The starting design is an antibody Fv modelled against a largely helical face of CowN, the N₂-fixation sustaining protein from Chromatiaceae. All structures and binding outcomes described here come from prediction, and none has been measured.

Target sequence: MSQAAVKIDRYITFEGIECDEQARRVLDCIRDCIEAPEASSWSAYFERKLDEITRMGQDELFVVGSQVNYIRALFEHHGHREGLDLLDRIEDECC

Starting design: VH: QVQLVQSGAEVKKPGASVKVSCKAFGYTFGFYLIHWVRQAPGQGLEWVGWINPKRGTTNYAQKFQGRVTMTRDTSISTAYMELSRLRSDDTAVYYCARPDFDDLGLAIWGQGTMVTVSS VL: DIQMTQSPSSVSASVGDRVTIACRASESVDDILNWYQQRPGKAPQLLIYLASALQSGVPSRFSGSGSGTDFTLTINSLQPEDFATYYCQQDRGDHVTFGGGTKLEIK

Predicted structure:
């Protein structure tokens, strides 16, 4: 069961636009990690999740917010400090 | 229906190799890691490693480095685990398992393949 | 690798009892900890993921708690089908590791 995306209200505000932009940046950091040569159990999981976001038109902020624990583990495994900082900001400011 | 079906039981002598297969049904084979987990009679679960079927990359437990090889054939949605230089303490049921859709927990398990190593 | 220690190694209980099983990690695994049930002669079944989230179809009498290094699985009001072996498993480290298991036997 996919989680329903709640999209419309955020497109109306600058704060919503900024949160959507930060979520997209987190997803870019995720792509950096899954493209790295180090194998990890999160790589296959996140490759599938990113494909689903695109194919199903899922709300990127909602997906990031609902996967925070796995995203943090991925970033810590790869030492991705920018991603960790972005994730912390999203948890504090957009969730 | 999503399932993993494994090859049949094997009896081997010490020093031989065994190759166990795990055929996937009901989902896109390349989208999920395949884990291999073994269980000696009366003992607990022991992780052997995983293979990423899309990339062909692997991750092996330290204990099995140099003795285990995991491969796959994407054309028939099948993963393989080969264990070489078998010893009597390799006697175990070998399972393949796949993570759940929304998490890394191993929700889908094969039926297990008994491998017996005896002189 | 991260070592997982379960206690007790076995426990005897009666139908209707409440049972708690502990799992300790040698270093933090955050909440990336799963619990499995294995009935004799069967493959393991996932019960709980992310320390406390119930897998679909798992009865609500099962619950998990903890984070970091100390985790518990609680079974309220034991049923006959709950007599099995239970394993914790972490997926935070580079390699997966399981606890040694806890056998739950009927008294």
């Amino acid at each position: 069961m996919s989680q329903a995306a709640v999209k419309i209200d955020r497109y109306i505000t600058f704060e919503g636009i900024e949160c959507d932009e930060q979520a997209r940046r987190v997803l870019d950091c995720i792509r950096d990690c899954i493209e790295a040569p180090e194998a990890s159990s999160w790589s296959a999981y996140f490759e599938r999740k990113l494909d689903e976001i695109t194919r199903m038109g899922q709300d990127e902020l909602f997906v990031v917010g609902s996967q925070v624990n796995y995203i943090r583990a991925l970033f810590e495994h790869h030492g991705h400090r920018e991603g960790l900082d972005l994730l912390d900001r999203i948890e504090d400011e957009c969730c | 229906q999503v399932q993993l079906v494994q090859s049949g039981a094997e009896v081997k002598k010490p020093g031989a190799s065994v190759k166990v297969s795990c055929k996937a049904f009901g989902y896109t084979f390349g989208f999920y890691l395949i884990h291999w987990v073994r269980q000696a009679p009366g003992q607990g679960l022991e992780w052997v490693g995983w293979i990423n079927p899309k990339r062909g990359t692997t991750n092996y437990a330290q204990k099995f480095q140099g003795r285990v090889t995991m491969t796959r054939d994407t054309s028939i949605s099948t993963a393989y685990m080969e264990l070489s230089r078998l010893r009597s303490d390799d006697t175990a049921v070998y399972y393949c398992a796949r993570p759940d859709f929304d998490d890394l927990g191993l929700a889908i398990w094969g039926q297990g393949t008994m491998v017996t190593v005896s002189s | 690798d991260i070592q997982m220690t379960q206690s007790p190694s076995s426990v005897s209980a009666s139908v209707g009892d409440r049972v708690t099983i502990a799992c300790r990690a040698s270093e933090s695994v955050d909440d990336i900890l799963n619990w499995y049930q294995q009935r004799p002669g069967k493959a393991p079944q996932l019960l709980i993921y992310l320390a406390s989230a119930l897998q679909s179809g798992v009865p609500s009498r099962f619950s998990g708690s903890g984070s970091g290094t100390d985790f518990t699985l609680t079974i309220n009001s034991l049923q006959p089908e709950d007599f099995a072996t239970y394993y914790c498993q972490q997926d935070r480290g580079d390699h997966v590791t399981f606890g040694g298991g806890t056998k739950l036997e009927i008294k």

Residues are numbered sequentially along each chain. In the heavy chain, Phe31 and Tyr32 rest against target Arg48, Leu33 and Trp50 cover the region around target Ser41, and CDR-H3 reaches target Trp42, Tyr45, Lys49 and Tyr70. The light-chain loops follow the target helix from Asn69 to His77. Each step makes one substitution in the current lead, the best design so far, and is judged against it.

## Step 1: light Asp91Leu

Light Asp91Leu leaves the ranking essentially unchanged and is not retained. The aspartate grazes target Ser41 and Trp42, the leucine only Trp42, while heavy Trp50 gains a hydrogen bond to Ser41. The charge at this CDR-L3 position appears dispensable in the starting design.

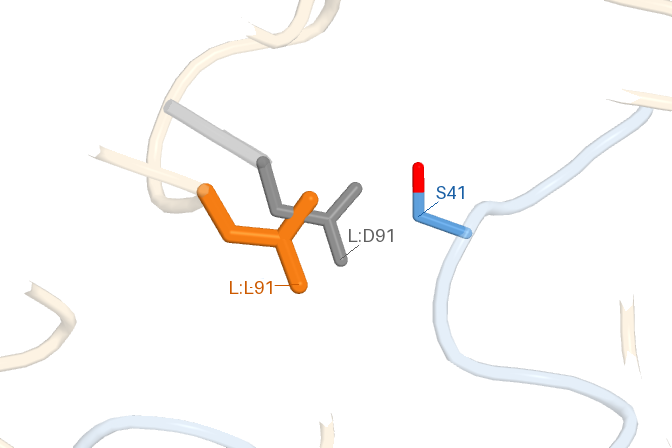
Light Asp91Leu beside target Ser41, with the old side chain in gray, the new in orange and the target in blue. These views use one predicted model apiece and draw its polar contacts as dashes; the text counts only contacts that most of the models share.

## Step 2: heavy Leu33Gln

Heavy Leu33Gln is predicted to weaken binding. The CDR-H1 leucine lies against target Ser41 and Ala44, whereas the variant cannot be placed with confidence. A polar amide probably suits this close fit against small residues less well.

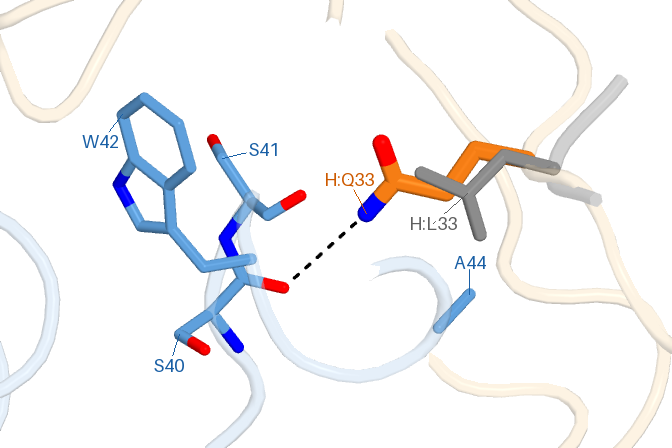
Heavy Leu33Gln with target Ser40, Ser41, Trp42 and Ala44.

## Step 3: heavy Asp102Met

With heavy Asp102Met, the design ranks lower. This CDR-H3 aspartate forms a salt bridge with target Lys49 and a backbone hydrogen bond to Tyr45. The variant has no reliable pose, but methionine's inability to pair with the lysine's charge is a likely cost.

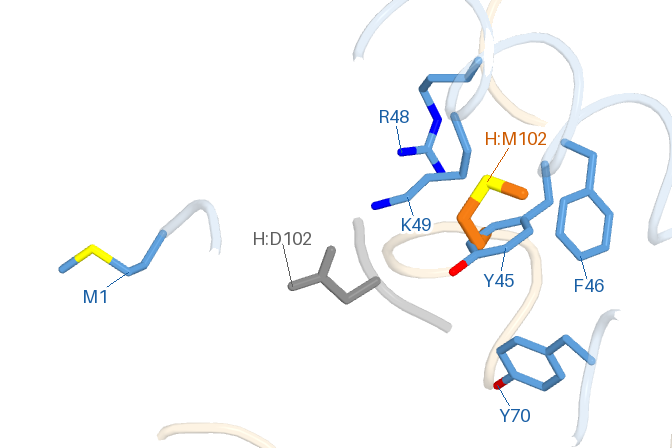
Heavy Asp102Met, laid onto the earlier design's pose, near target Tyr45, Arg48, Lys49 and Tyr70.

## Step 4: heavy Asp100Tyr

Heavy Asp100Tyr ranks lower than the current lead. The aspartate only brushes target Arg48 and the variant's placement is uncertain, so contacts do not explain the result. The residue may help shape CDR-H3.

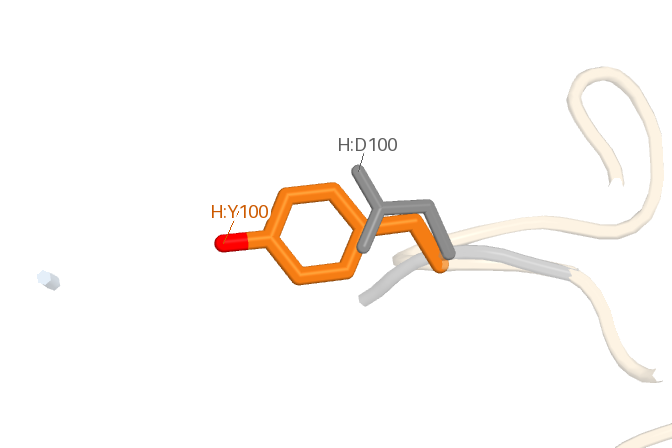
Heavy Asp100Tyr, laid onto the earlier design's pose, with no target residue close enough to draw.

## Step 5: heavy Leu104Thr

Predicted binding weakens with heavy Leu104Thr. The CDR-H3 leucine nestles among target Trp42, Tyr45 and Tyr70, with a backbone hydrogen bond to Tyr70. No dependable arrangement emerges for threonine, which is plausibly too short and polar for this aromatic cluster.

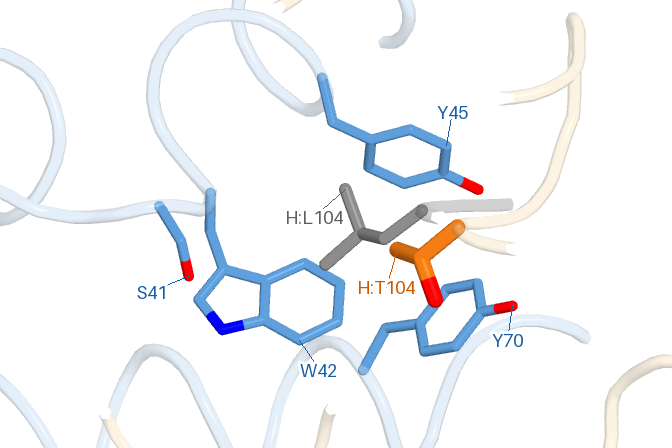
Heavy Leu104Thr among target Ser41, Trp42, Tyr45 and Tyr70.

## Step 6: heavy Tyr32Trp

The heavy Tyr32Trp variant ranks lower. Tyrosine in CDR-H1 leans on target Arg48, while the tryptophan variant is not confidently positioned. Both rings can pair well with arginine, so the larger one may simply fit poorly.

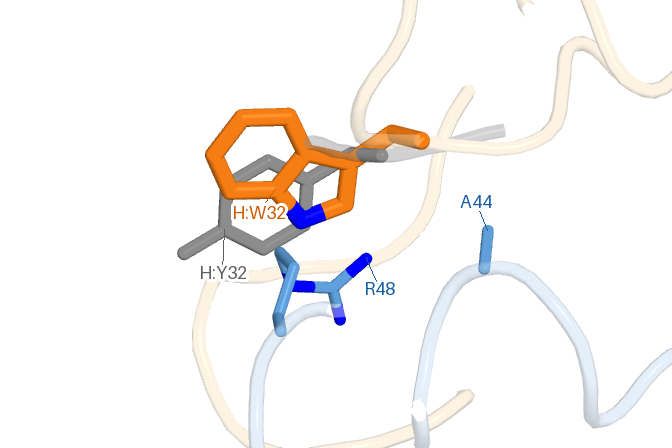
Heavy Tyr32Trp beside target Ala44 and Arg48.

## Step 7: light Arg92Lys

Light Arg92Lys is predicted to weaken binding. The CDR-L3 arginine contacts target Ala73 and forms a salt bridge with Glu76; with lysine, the complex is poorly defined. Since the charge is preserved, arginine's reach or its broad guanidinium group may matter.

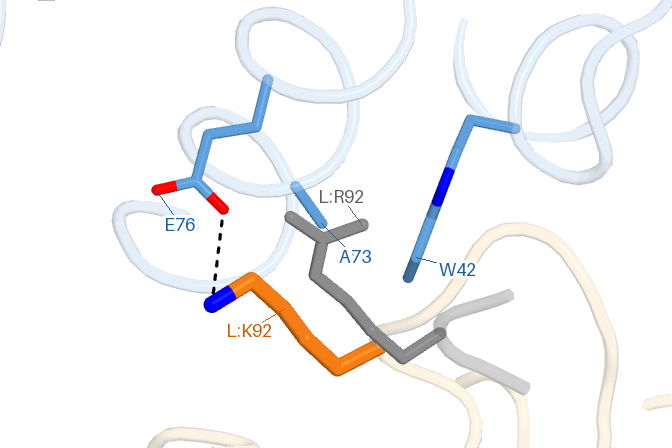
Light Arg92Lys with target Trp42, Ala73 and Glu76.

## Step 8: light Ile32Leu

Light Ile32Leu ranks higher, and this variant replaces the starting design as the current lead. Isoleucine contacts target Tyr70, whereas leucine reaches both Asn69 and Tyr70. Light Asp91 also gains a backbone hydrogen bond to target Trp42. Moving the side-chain branch farther from the backbone may let CDR-L1 settle better against the helix.

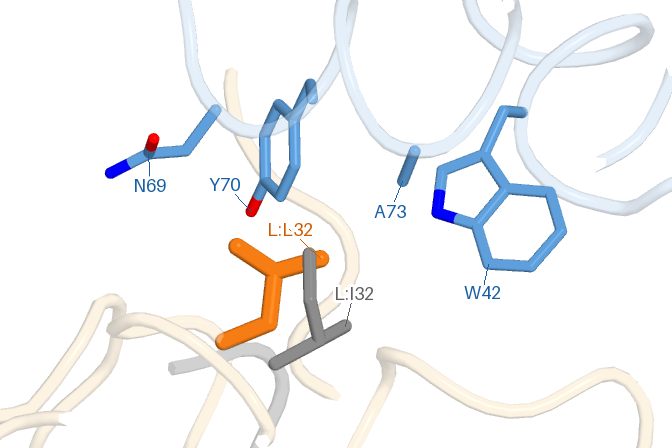
Light Ile32Leu near target Trp42, Asn69, Tyr70 and Ala73.

## Step 9: light Leu50Ile

Light Leu50Ile is predicted to weaken binding greatly. The CDR-L2 leucine rests on target Tyr70, and the variant yields no trustworthy pose. As at light position 32, branching next to the backbone seems less suited to the surface around this tyrosine.

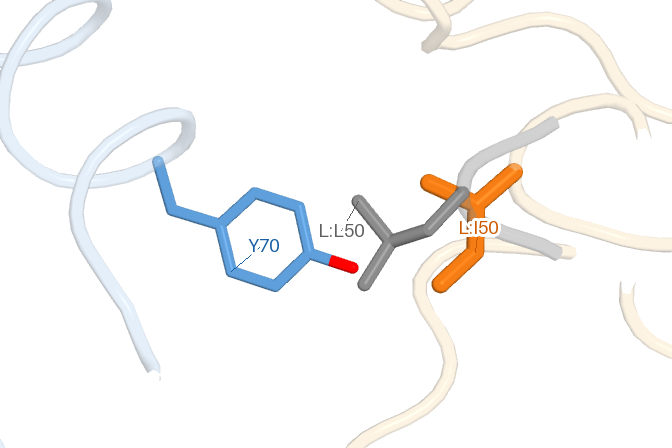
Light Leu50Ile beside target Tyr70.

## Step 10: heavy Phe101Asp

Heavy Phe101Asp ranks far higher and is carried forward. Phenylalanine makes a backbone hydrogen bond to target Arg48; aspartate keeps it and adds one to Lys49, although heavy Phe31 loses its own to Arg48. A small acidic residue plausibly complements these two basic neighbours better than a bulky ring, even without a modelled salt bridge.

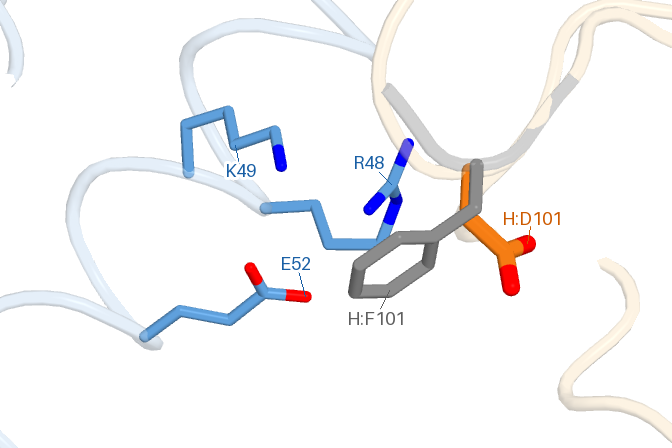
Heavy Phe101Asp with target Arg48, Lys49 and Glu52.

## Step 11: heavy Leu104Pro

With heavy Leu104Pro, the design ranks far lower. Proline still touches target Trp42 and Tyr70 but gives up leucine's contact with Tyr45 and its backbone hydrogen bond to Tyr70. Light Arg92 also loses contact with target Ala73. Proline lacks an amide hydrogen, which may explain the missing bond, and like threonine it probably underfills the cluster.

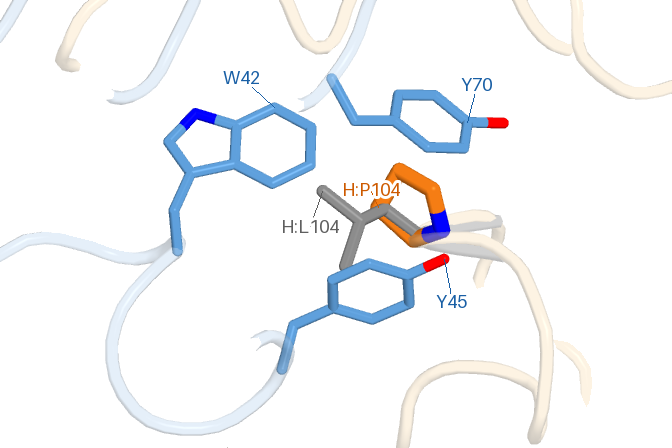
Heavy Leu104Pro among target Trp42, Tyr45 and Tyr70.

## Step 12: light Asp91Ser

Light Asp91Ser sharply weakens predicted binding. Both residues merely skim target Trp42, so direct contacts explain little. Elsewhere, light Leu32 loses contact with target Asn69, and heavy Asp102 loses its backbone hydrogen bond to target Tyr45, though also an unfavorable approach to Glu52. Because leucine was tolerated in the starting design, side-chain bulk may matter more here than charge.

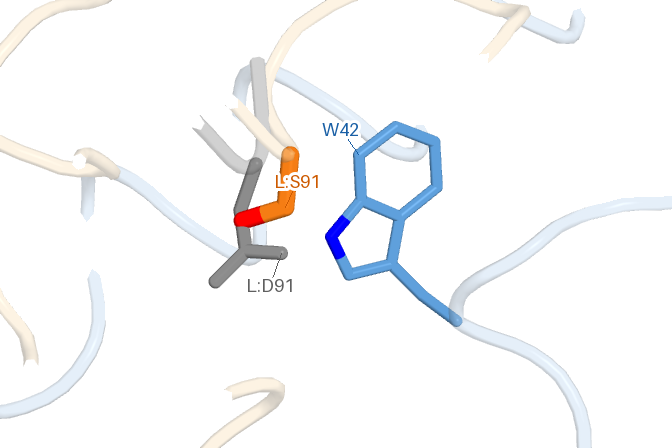
Light Asp91Ser beside target Trp42.

## Step 13: light Asp30Tyr

Light Asp30Tyr is predicted to strengthen binding and joins the current lead. Aspartate touches only target Asn69, while tyrosine spans Asn69, Arg72 and Glu76 and hydrogen-bonds to Glu76. This wider coverage by CDR-L1 apparently outweighs the loss of contact between light Arg92 and target Ala73.

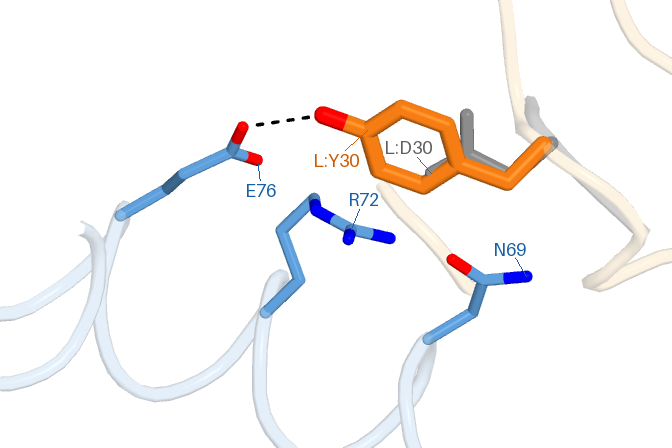
Light Asp30Tyr with target Asn69, Arg72 and Glu76.

## Step 14: light Tyr30Asn

Light Tyr30Asn ranks lower, so tyrosine stays. Its packing and hydrogen bond give way to a marginal contact with target Glu76. Light Leu50 gains contact with target Asn69, but light Asp31 and Asp91 lose their hydrogen bonds to target Asn69 and Trp42, respectively. Asparagine, like aspartate, seems too short to span this surface.

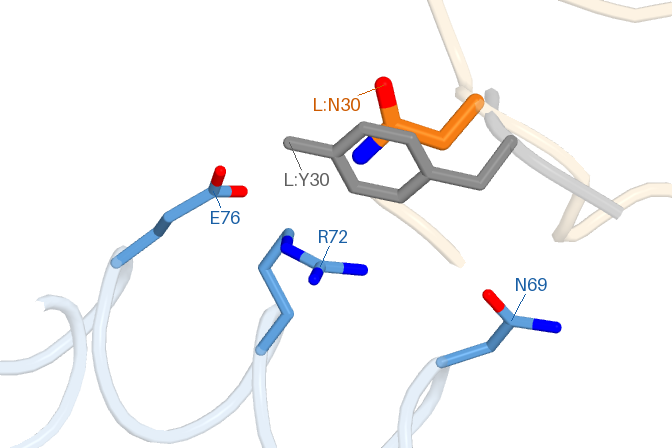
Light Tyr30Asn near target Asn69, Arg72 and Glu76.

## Step 15: light Asp94Gly

Binding is predicted to weaken with light Asp94Gly. The CDR-L3 aspartate hydrogen-bonds to target His77, whereas glycine scarcely reaches His77 or Ser41. Other contacts shift too: heavy Arg55 trades a hydrogen bond to the target Ile34 backbone for a salt bridge with Glu35, and heavy Asp102 loses its bond to target Tyr45. The missing histidine bond is therefore only one plausible cause.

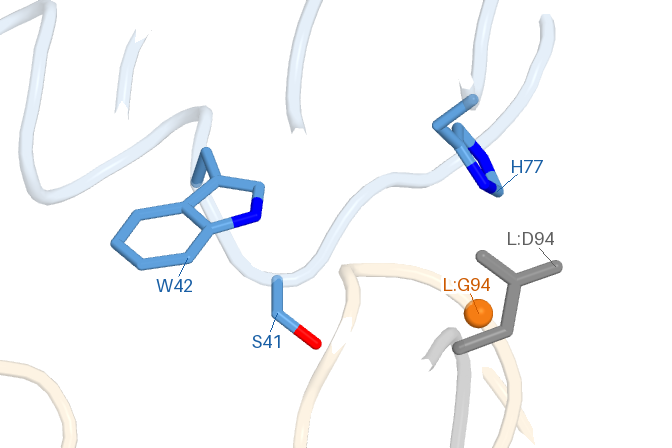
Light Asp94Gly with target Ser41, Trp42 and His77.

## Step 16: heavy Asp102Leu

Heavy Asp102Leu ranks lower. Leucine keeps the backbone hydrogen bond to target Tyr45 and removes a like-charge approach to Glu52, but forfeits the salt bridge with Lys49. Together with the methionine result, this suggests that the bridge is worth more than the repulsion costs.

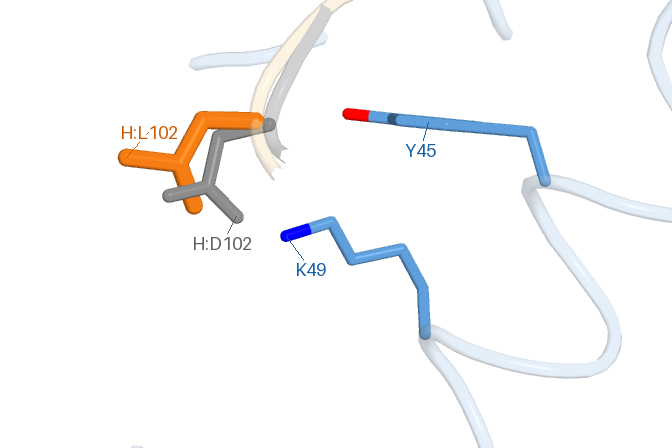
Heavy Asp102Leu beside target Tyr45 and Lys49.

## The resulting design

The best design of the series combines light Ile32Leu, heavy Phe101Asp and light Asp30Tyr. It ranks far higher than the start, and its interface is confidently predicted.

Final design: VH: QVQLVQSGAEVKKPGASVKVSCKAFGYTFGFYLIHWVRQAPGQGLEWVGWINPKRGTTNYAQKFQGRVTMTRDTSISTAYMELSRLRSDDTAVYYCARPDDDDLGLAIWGQGTMVTVSS VL: DIQMTQSPSSVSASVGDRVTIACRASESVYDLLNWYQQRPGKAPQLLIYLASALQSGVPSRFSGSGSGTDFTLTINSLQPEDFATYYCQQDRGDHVTFGGGTKLEIK

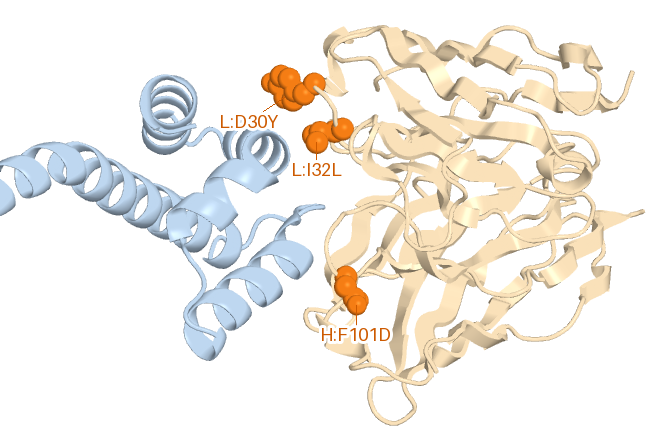
The final complex, with the target in pale blue, the binder in pale orange and side chains that differ from the start as orange spheres.

Against this face of CowN, the predictions favor a hydrophobic centre flanked by matched polar groups. Leucines at heavy 104, light 32 and light 50 surround target Tyr70, and another at heavy 33 covers target Ser41 and Ala44. The target's basic Arg48 and Lys49 are best served by aspartates at heavy 101 and 102, with tyrosine at heavy 32. Target Glu76 and His77 favor a long, hydrogen-bonding aromatic at light 30, arginine at light 92 and aspartate at light 94.

The predictions argue against shortening the leucines or branching them next to the backbone, neutralizing heavy 102, and assuming that similar side chains are interchangeable. They also counsel care where direct contact is slight, disfavoring a bulky tyrosine at heavy 100 and a small serine at light 91.